Mutations in a nanobody designed against a helix-turn-helix regulator

The target was a helix-turn-helix transcriptional regulator from Alphaproteobacteria, possibly a single domain of the full protein. Its binding site combined helical surface with neighbouring loops and a strand.

Target sequence: MDEIRAVEILAALGNEKRLQIFRLLVQAGHGGLNIGEIQLQLVIPPSTLAHHISALVKGGLVSQDKIGREIICKAKYETLENVFTFMMDQCCAGVLPLERLNA

Starting nanobody (VHH): QVQLQESGGGLVQPGGSLRLSCSASGSDFNFLAMGWYRQALGKQRELVANILRVGVTKYIDSVKGRFTISRDNAKNMVYLQMNSLKPEDTAVYFCNAQALSEDDATTIEAYWGQGTQVTVSS

Structure prediction before any mutation:
Amino acid sequence: MDEIRAVEILAALGNEKRLQIFRLLVQAGHGGLNIGEIQLQLVIPPSTLAHHISALVKGGLVSQDKIGREIICKAKYETLENVFTFMMDQCCAGVLPLERLNA
Amino acid sequence: QVQLQESGGGLVQPGGSLRLSCSASGSDFNFLAMGWYRQALGKQRELVANILRVGVTKYIDSVKGRFTISRDNAKNMVYLQMNSLKPEDTAVYFCNAQALSEDDATTIEAYWGQGTQVTVSS
């Protein structure tokens, strides 16, 4: 993971609707959701939803599989975990006790 | 042809409980979502709760903690357990199901029951 890639992933989540979509897919678990199920739960127009899903796929946060005639969207938890790991790398190397008082 | 039949409505005192049931019959039982809407006299129909195939639920704020939606895919049933009923819950309750169109997998079709009356009155 490099810094440019981490920025791209975070930018993909930096939208209210895309965050809502991602959180919904996390709730659904490994089975994911049909794109129509996402549309129904969030009350999003189809073209708007398709645009946001495409951005999440490009960001590596969502995968799509065609199963029969359905398109199933799944959250890629590993992508977000990898960003968090990258950001926290070398955590606390210079942390002093006073930092816990910094609200 | 999908047909939805509600049952379990009735008259109950404030603070009481009712359990609504809805059976689905027809050729397509793979609904993306099933749920309950309600319509009070003189008002527009509103969502109460829905449940996706995988069990993800959504409730309107006014019923959270009091109502529980559940789904039995083996019996093609959806249920609404309504506890701590209030006079403002008085309405006709409609079962709803949402499915992909057979002709166009990008189109969602809605199916409705005929409704069951719930009345909360002292």

Residues are numbered sequentially along each chain, without an antibody numbering scheme. The site centred on the target helix carrying G36, E37, L40 and Q41, flanked by Q27, A28, L33 and N34, with R69 and E70 nearby. All structures and effects described here came from computational prediction, and none was measured. In each round, the nanobody was mutated and compared with the parent sequence, meaning the best design up to that point.

1. The first round combined K58F in CDR2 with L100W and I108L in CDR3. K58 had hydrogen-bonded to the backbone of target L40 and Q41, L100 had lain against target R69 and E70, and I108 against target G36 and L40. Together the mutations were predicted to weaken binding greatly, and no reliable complex emerged. Phenylalanine cannot replace lysine's side-chain hydrogen bonds, but the three effects could not be separated.

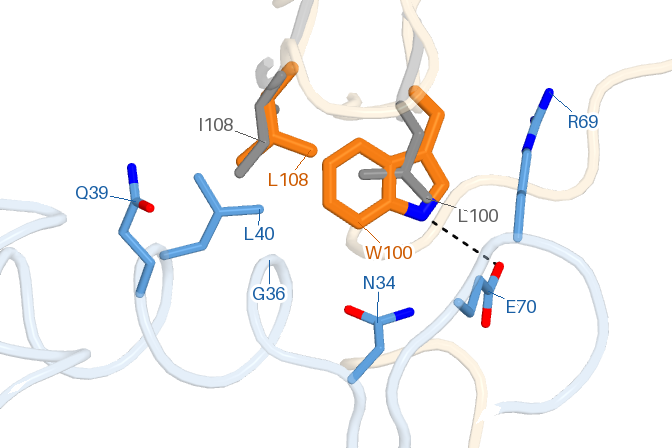
L100W and I108L near target G36, L40, R69 and E70, with old side chains in gray, new ones in orange and target residues in blue. Throughout, dashed lines are the polar contacts of just the one model drawn; the discussion ignores those that don't recur across predictions.

2. V56M lengthened a CDR2 side chain that had rested on target Q27 and A28. This was expected to hurt badly, and the nanobody could not be placed with confidence. A long, flexible methionine may have fitted this helical surface less well than a compact, branched residue.

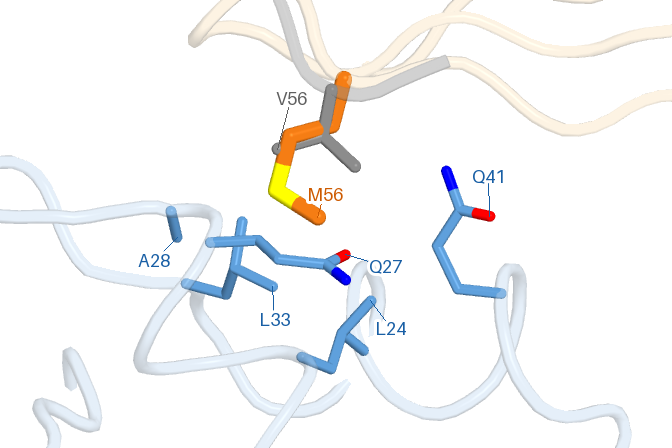
V56M beside target L24, Q27, A28 and L33.

3. E102D shortened an acidic CDR3 residue that had only grazed target R69. Binding was predicted to weaken, and the pose became uncertain. Since the charge was preserved, reach or loop conformation may have mattered, though so slight a contact explained little.

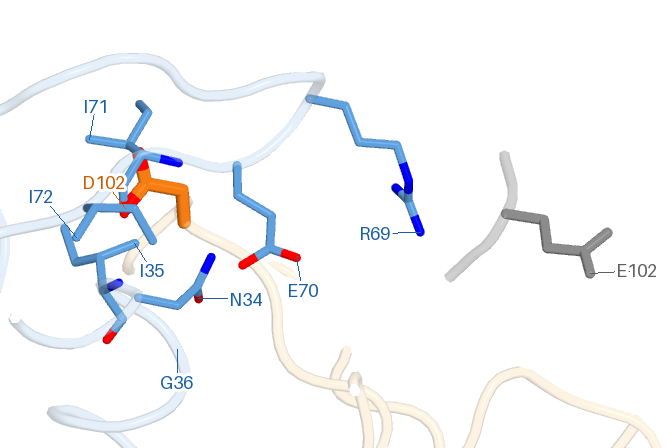
E102D near target R69 and E70, with the variant laid onto the parent's pose.

4. L100G removed the CDR3 side chain lying against target R69 and E70, at a position whose backbone also hydrogen-bonded to R69. The prediction was for much weaker binding, with no dependable pose. Glycine probably left a gap and made the loop more mobile.

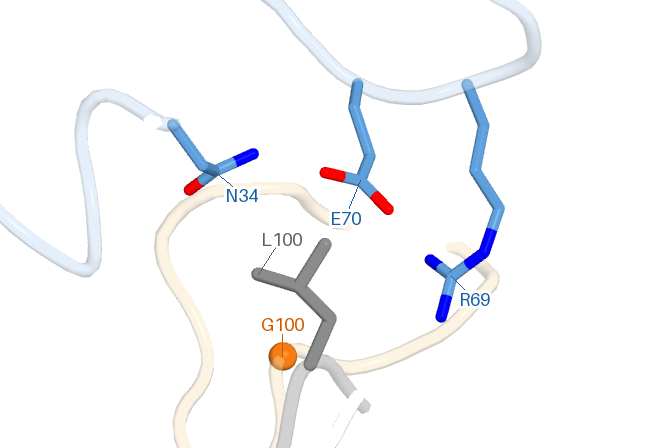
L100G near target N34, R69 and E70, superimposed on the parent's pose.

5. N50D made a CDR2 residue acidic where it had hydrogen-bonded to target Q41. The change was expected to hurt severely and gave no well-defined complex. Aspartate has nearly the same shape as asparagine, so the likely cause was a negative charge at a site already holding target E37, or the loss of a hydrogen-bond donor.

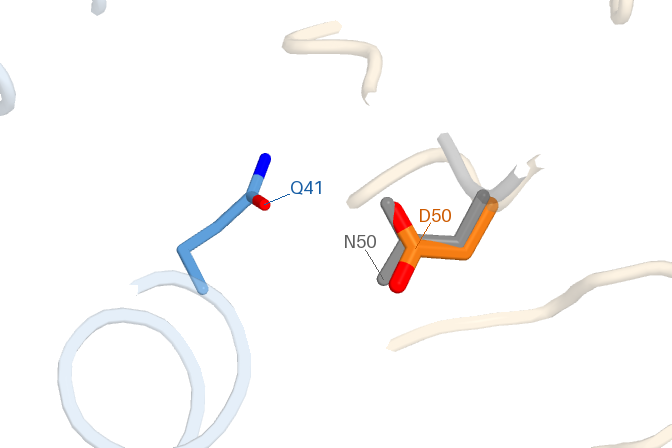
N50D beside target Q41.

6. L100H placed a polar ring where leucine had met target R69 and E70. It was predicted to weaken binding. The histidine only brushed target N34 and E70, while binder L32 lost contact with N34, binder R53 lost its salt bridge to E70, and binder S101 lost its backbone hydrogen bond to R69. Histidine apparently gave up leucine's packing without finding a firm partner.

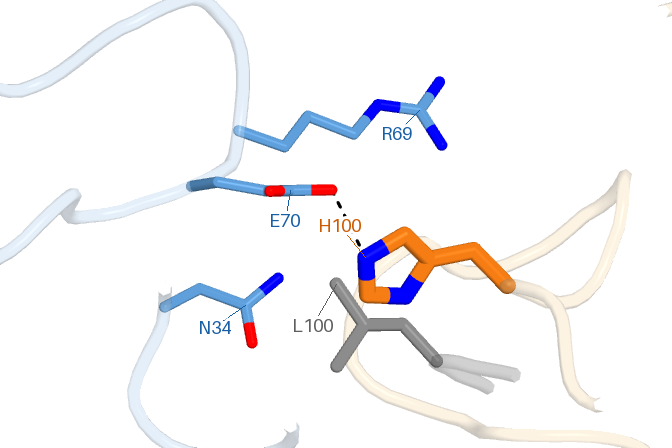
L100H among target N34, R69 and E70.

7. This round joined V54A and V56I in CDR2 with Q98N in CDR3. V54 had lightly touched target A28, G32 and L33, V56 had rested on target Q27 and A28, and Q98 on target L40. The set was predicted to strengthen binding and became the parent sequence. I56 kept valine's contacts and also reached target L24 and L33, N98 stayed against L40, and A54 made no persistent contact. Fuller coverage of a hydrophobic patch was a plausible reason, although no mutation was isolated.

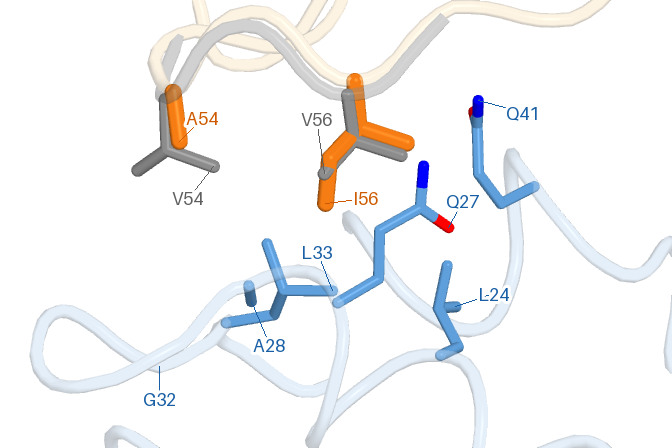
V56I and V54A near target L24, Q27, A28, G32 and L33.

8. N50M in CDR2 accompanied S101Y and E102W in CDR3. N50 had hydrogen-bonded to target Q41, the S101 backbone had done so to target R69, and E102 had skimmed R69. A large loss of binding was predicted, and no credible pose was found. Two bulky rings may have crowded the loop, but the loss of an acid near R69 or the methionine could also have contributed.

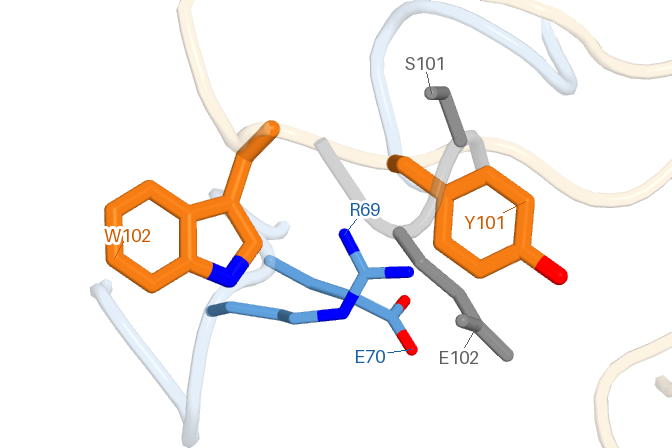
E102W and S101Y near target R69 and E70, overlaid on the parent's pose.

9. L100Y put a tyrosine in place of the CDR3 leucine that lay against target R69 and E70. This was expected to help, and it was carried forward. Y100 sat against target N34 and hydrogen-bonded both to it and to the backbone of target G36. Binder L32 gained contacts with target G36 and L40, and binder R53 a backbone hydrogen bond to target E37, while binder S101 and A105 let go of R69. Tyrosine's longer reach and hydroxyl probably allowed anchoring that histidine had not achieved.

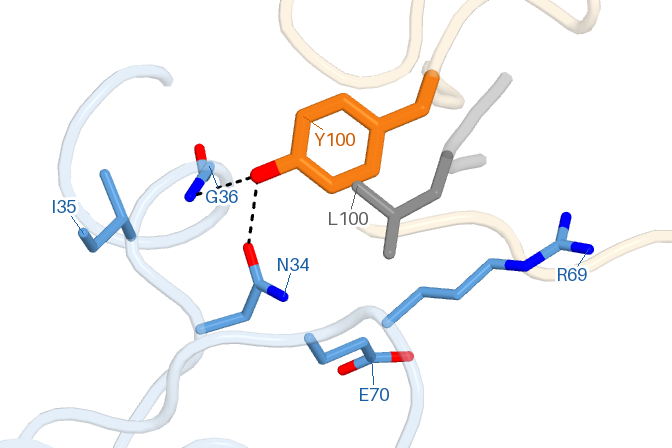
L100Y among target N34, G36, R69 and E70.

10. L52F and R53I in CDR2 were combined with I108E in CDR3. L52 had nestled against target L33, E37 and Q41, R53 had bonded to target E37 and E70, and I108 had covered target G36 and L40. Predicted binding weakened sharply, leaving the pose unresolved. Added bulk, a lost salt bridge and a charge on a nonpolar surface were all possible causes.

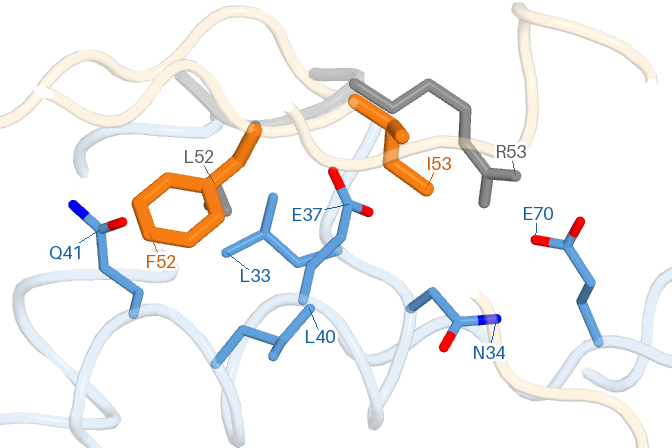
L52F and R53I near target L33, E37, Q41 and E70, laid onto the parent's pose.

11. R53L alone replaced the arginine that formed a salt bridge with target E70 and a backbone hydrogen bond with target E37. It was expected to hurt greatly, and no reliable placement was obtained. As with isoleucine in round 10, a nonpolar side chain could not pair with this acidic patch, suggesting that the positive charge mattered.

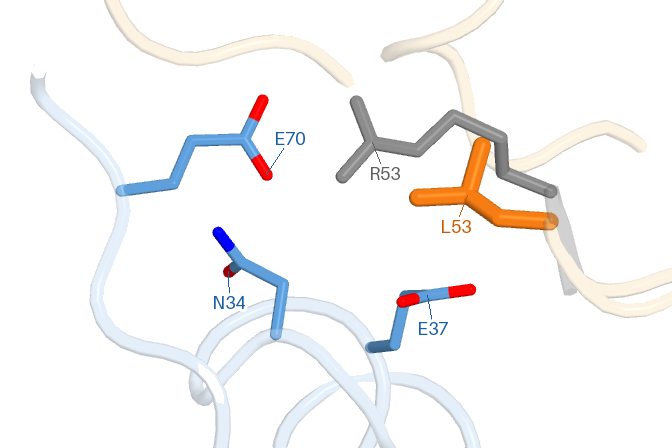
R53L near target N34, E37 and E70, superimposed on the parent's pose.

12. L32F, L52R and N98D altered one residue in each CDR. L32 had spanned target N34, G36, E37 and L40, L52 had met target L33, E37 and Q41, and N98 had touched L40. The variant was predicted to bind far more weakly and lacked a convincing pose. Two new charges and a larger ring may have disrupted the close packing around the target helix.

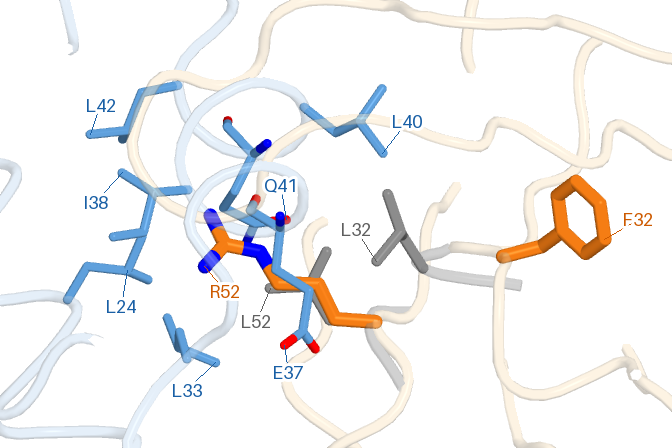
L32F and L52R near target L33, E37, L40 and Q41, overlaid on the parent's pose.

13. L52I moved the branch point of the CDR2 side chain facing target L33, E37 and Q41. The mutation was predicted to weaken binding substantially. I52 kept the same partners, but the nanobody shifted, and binder L32 lost target N34, G36 and E37. Binder F31, N50 and R53 gained contacts with target E70, L40 and L33, respectively, which evidently did not compensate. Leucine's exact shape seemed to set how the nanobody was seated.

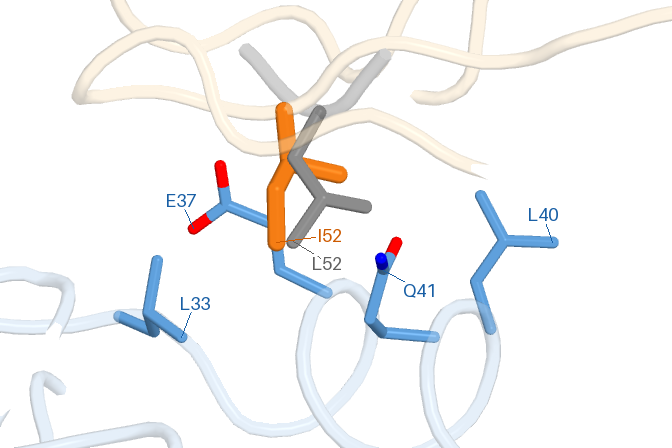
L52I against target L33, E37, L40 and Q41.

14. D28I replaced a CDR1 aspartate that had no lasting contact with the target. Predicted binding was essentially unchanged, and the parent sequence was retained. I28 also stayed clear of the target. The hydrogen bond from binder N50 to target Q41 disappeared, suggesting that it was dispensable and that charge better explained round 5.

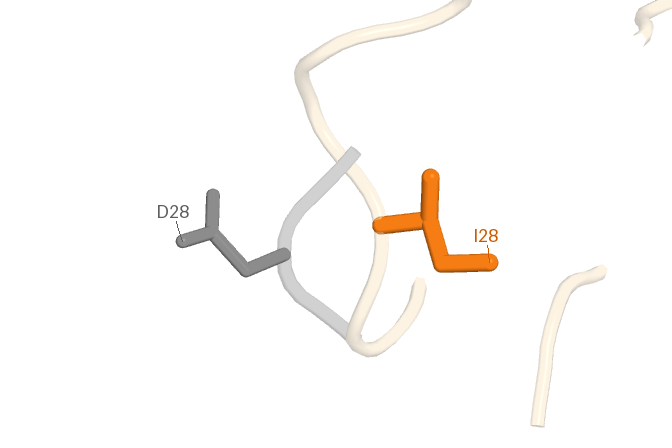
D28I, with no target residue close enough to be drawn.

15. A54V and N98Q restored two starting residues, alongside I108V. In the current parent sequence, A54 made a backbone hydrogen bond to target E37, N98 touched target L40, and I108 covered G36 and L40. The combination was expected to hurt considerably and yielded no trustworthy pose. The smaller V108 may have left a gap, or the restored residues may have fitted poorly once Y100 was present.

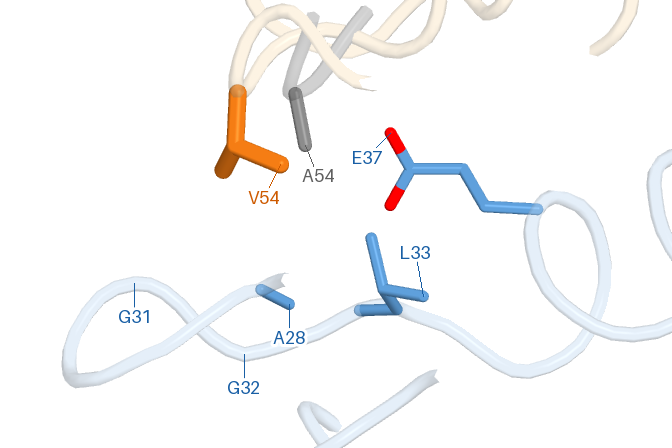
A54V near target A28, G32, L33 and E37.

16. L32W, A54H and N98I again changed all three CDRs. L32 had lain along target N34, G36, E37 and L40, A54 had made a backbone hydrogen bond to E37, and N98 had met L40. Much weaker binding was predicted. W32 kept three of leucine's partners but lost L40, I98 still touched L40, and H54 contacted target L33 and hydrogen-bonded to the backbone of target G32. Despite some new contacts elsewhere, binder R53, K58 and Y100 lost their hydrogen bonds to target E37, Q41 and G36, respectively. The larger side chains probably pushed these anchors out of alignment.

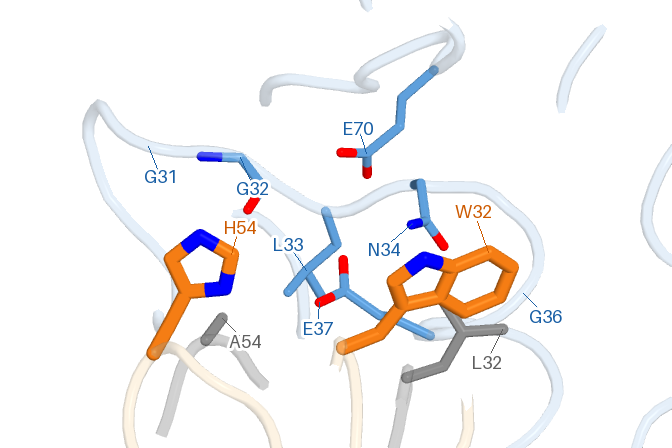
L32W and A54H near target G32, L33, N34, G36 and E37.

17. L32R and A33G in CDR1 were paired with L52I. The two leucines had both contacted the target helix around E37, and A33 had just reached target L40. This was predicted to weaken binding severely, and the model did not settle on a pose. L52I had been costly alone, so the effects of the other two mutations remained unknown.

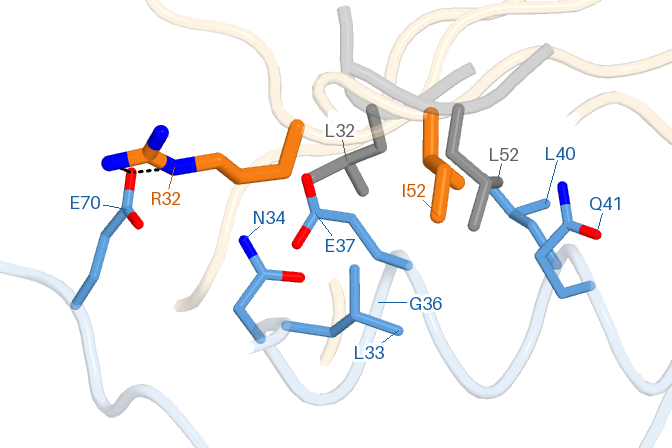
L52I and L32R near target L33, N34, E37, L40 and Q41.

18. N30I, I56L and N98K came together. N30 in CDR1 had been marginally in contact with target E70, I56 had covered target L24, Q27, A28 and L33, and N98 had adjoined target L40. The set was expected to hurt markedly, with no secure pose. Leucine, like methionine earlier, lacks the beta branch of valine and isoleucine, though a lysine beside L40 could equally have been responsible.

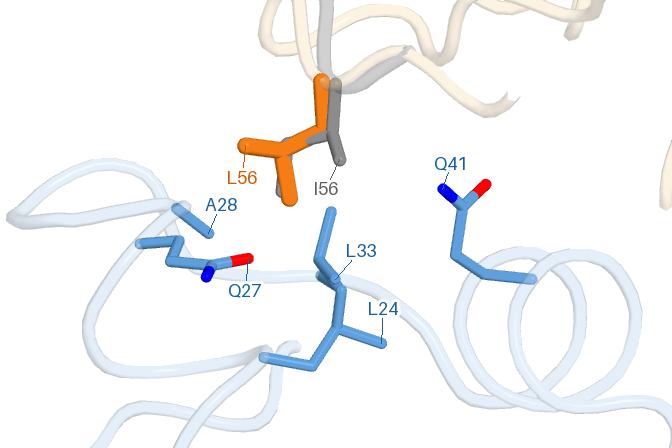
I56L beside target L24, Q27, A28 and L33.

19. D28I and F29S in CDR1 were combined with A105D in CDR3. None of the three old residues had a stable target contact in the parent sequence. The mutations were predicted to strengthen binding and were kept. D105 now lay against target R69, I28 and S29 made no lasting contact, and binder N50 again lost its hydrogen bond to target Q41. An acid beside arginine was a plausible benefit, although no salt bridge was seen. D28I had been neutral alone, but F29S might have acted through the shape of CDR1.

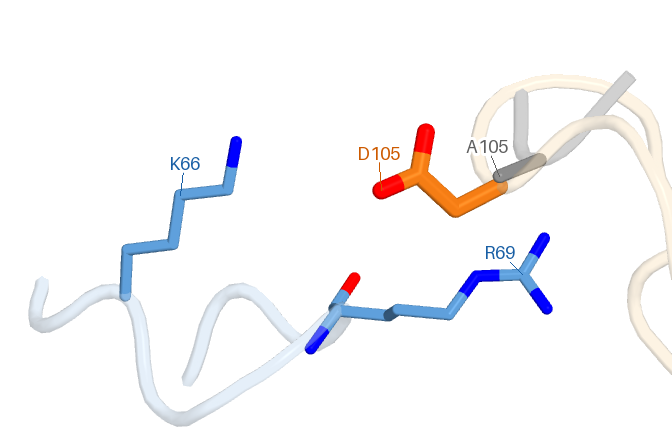
A105D near target K66 and R69.

The design from round 19 was the best overall, carrying D28I, F29S, V54A, V56I, Q98N, L100Y and A105D. It had a confidently modelled interface and was predicted to bind far more strongly than the starting nanobody.

Final sequence: QVQLQESGGGLVQPGGSLRLSCSASGSISNFLAMGWYRQALGKQRELVANILRAGITKYIDSVKGRFTISRDNAKNMVYLQMNSLKPEDTAVYFCNANAYSEDDDTTIEAYWGQGTQVTVSS

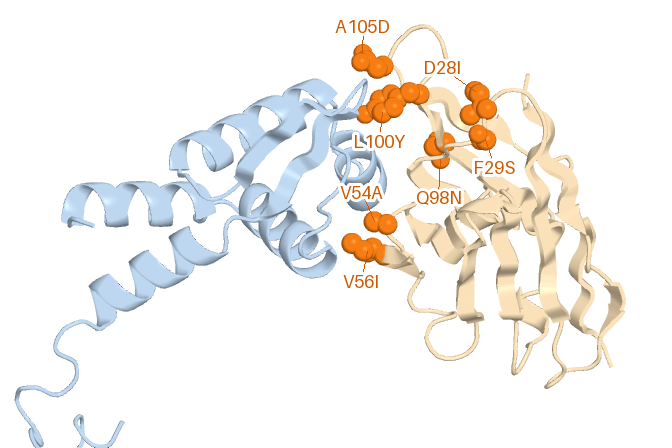
The whole final complex, with the target in pale blue, the nanobody in pale orange and side chains that differ from the start as orange spheres.

The predictions favored closely fitting aliphatic side chains at the centre of this site. Binder L32 and L52 lay along the target helix around E37, I108 covered target G36 and L40, and the beta-branched I56 reached target L24, Q27, A28 and L33. Around these, the favored binder residues were R53 for the acidic target E70, K58 for the backbone of target Q41, and Y100 for hydrogen bonds to target N34 and G36. A small A54, a neutral N98 beside target L40 and an acidic D105 near target R69 completed the interface, although each was introduced only in combination.

The single mutations that the predictions argued against were isoleucine at binder position 52, leucine at 53, methionine at 56, glycine or histidine at 100, and aspartate at 50 or 102. Added bulk or charge at 32, 52 and 98, and any replacement of I108, also fared poorly in the models, but only alongside other mutations.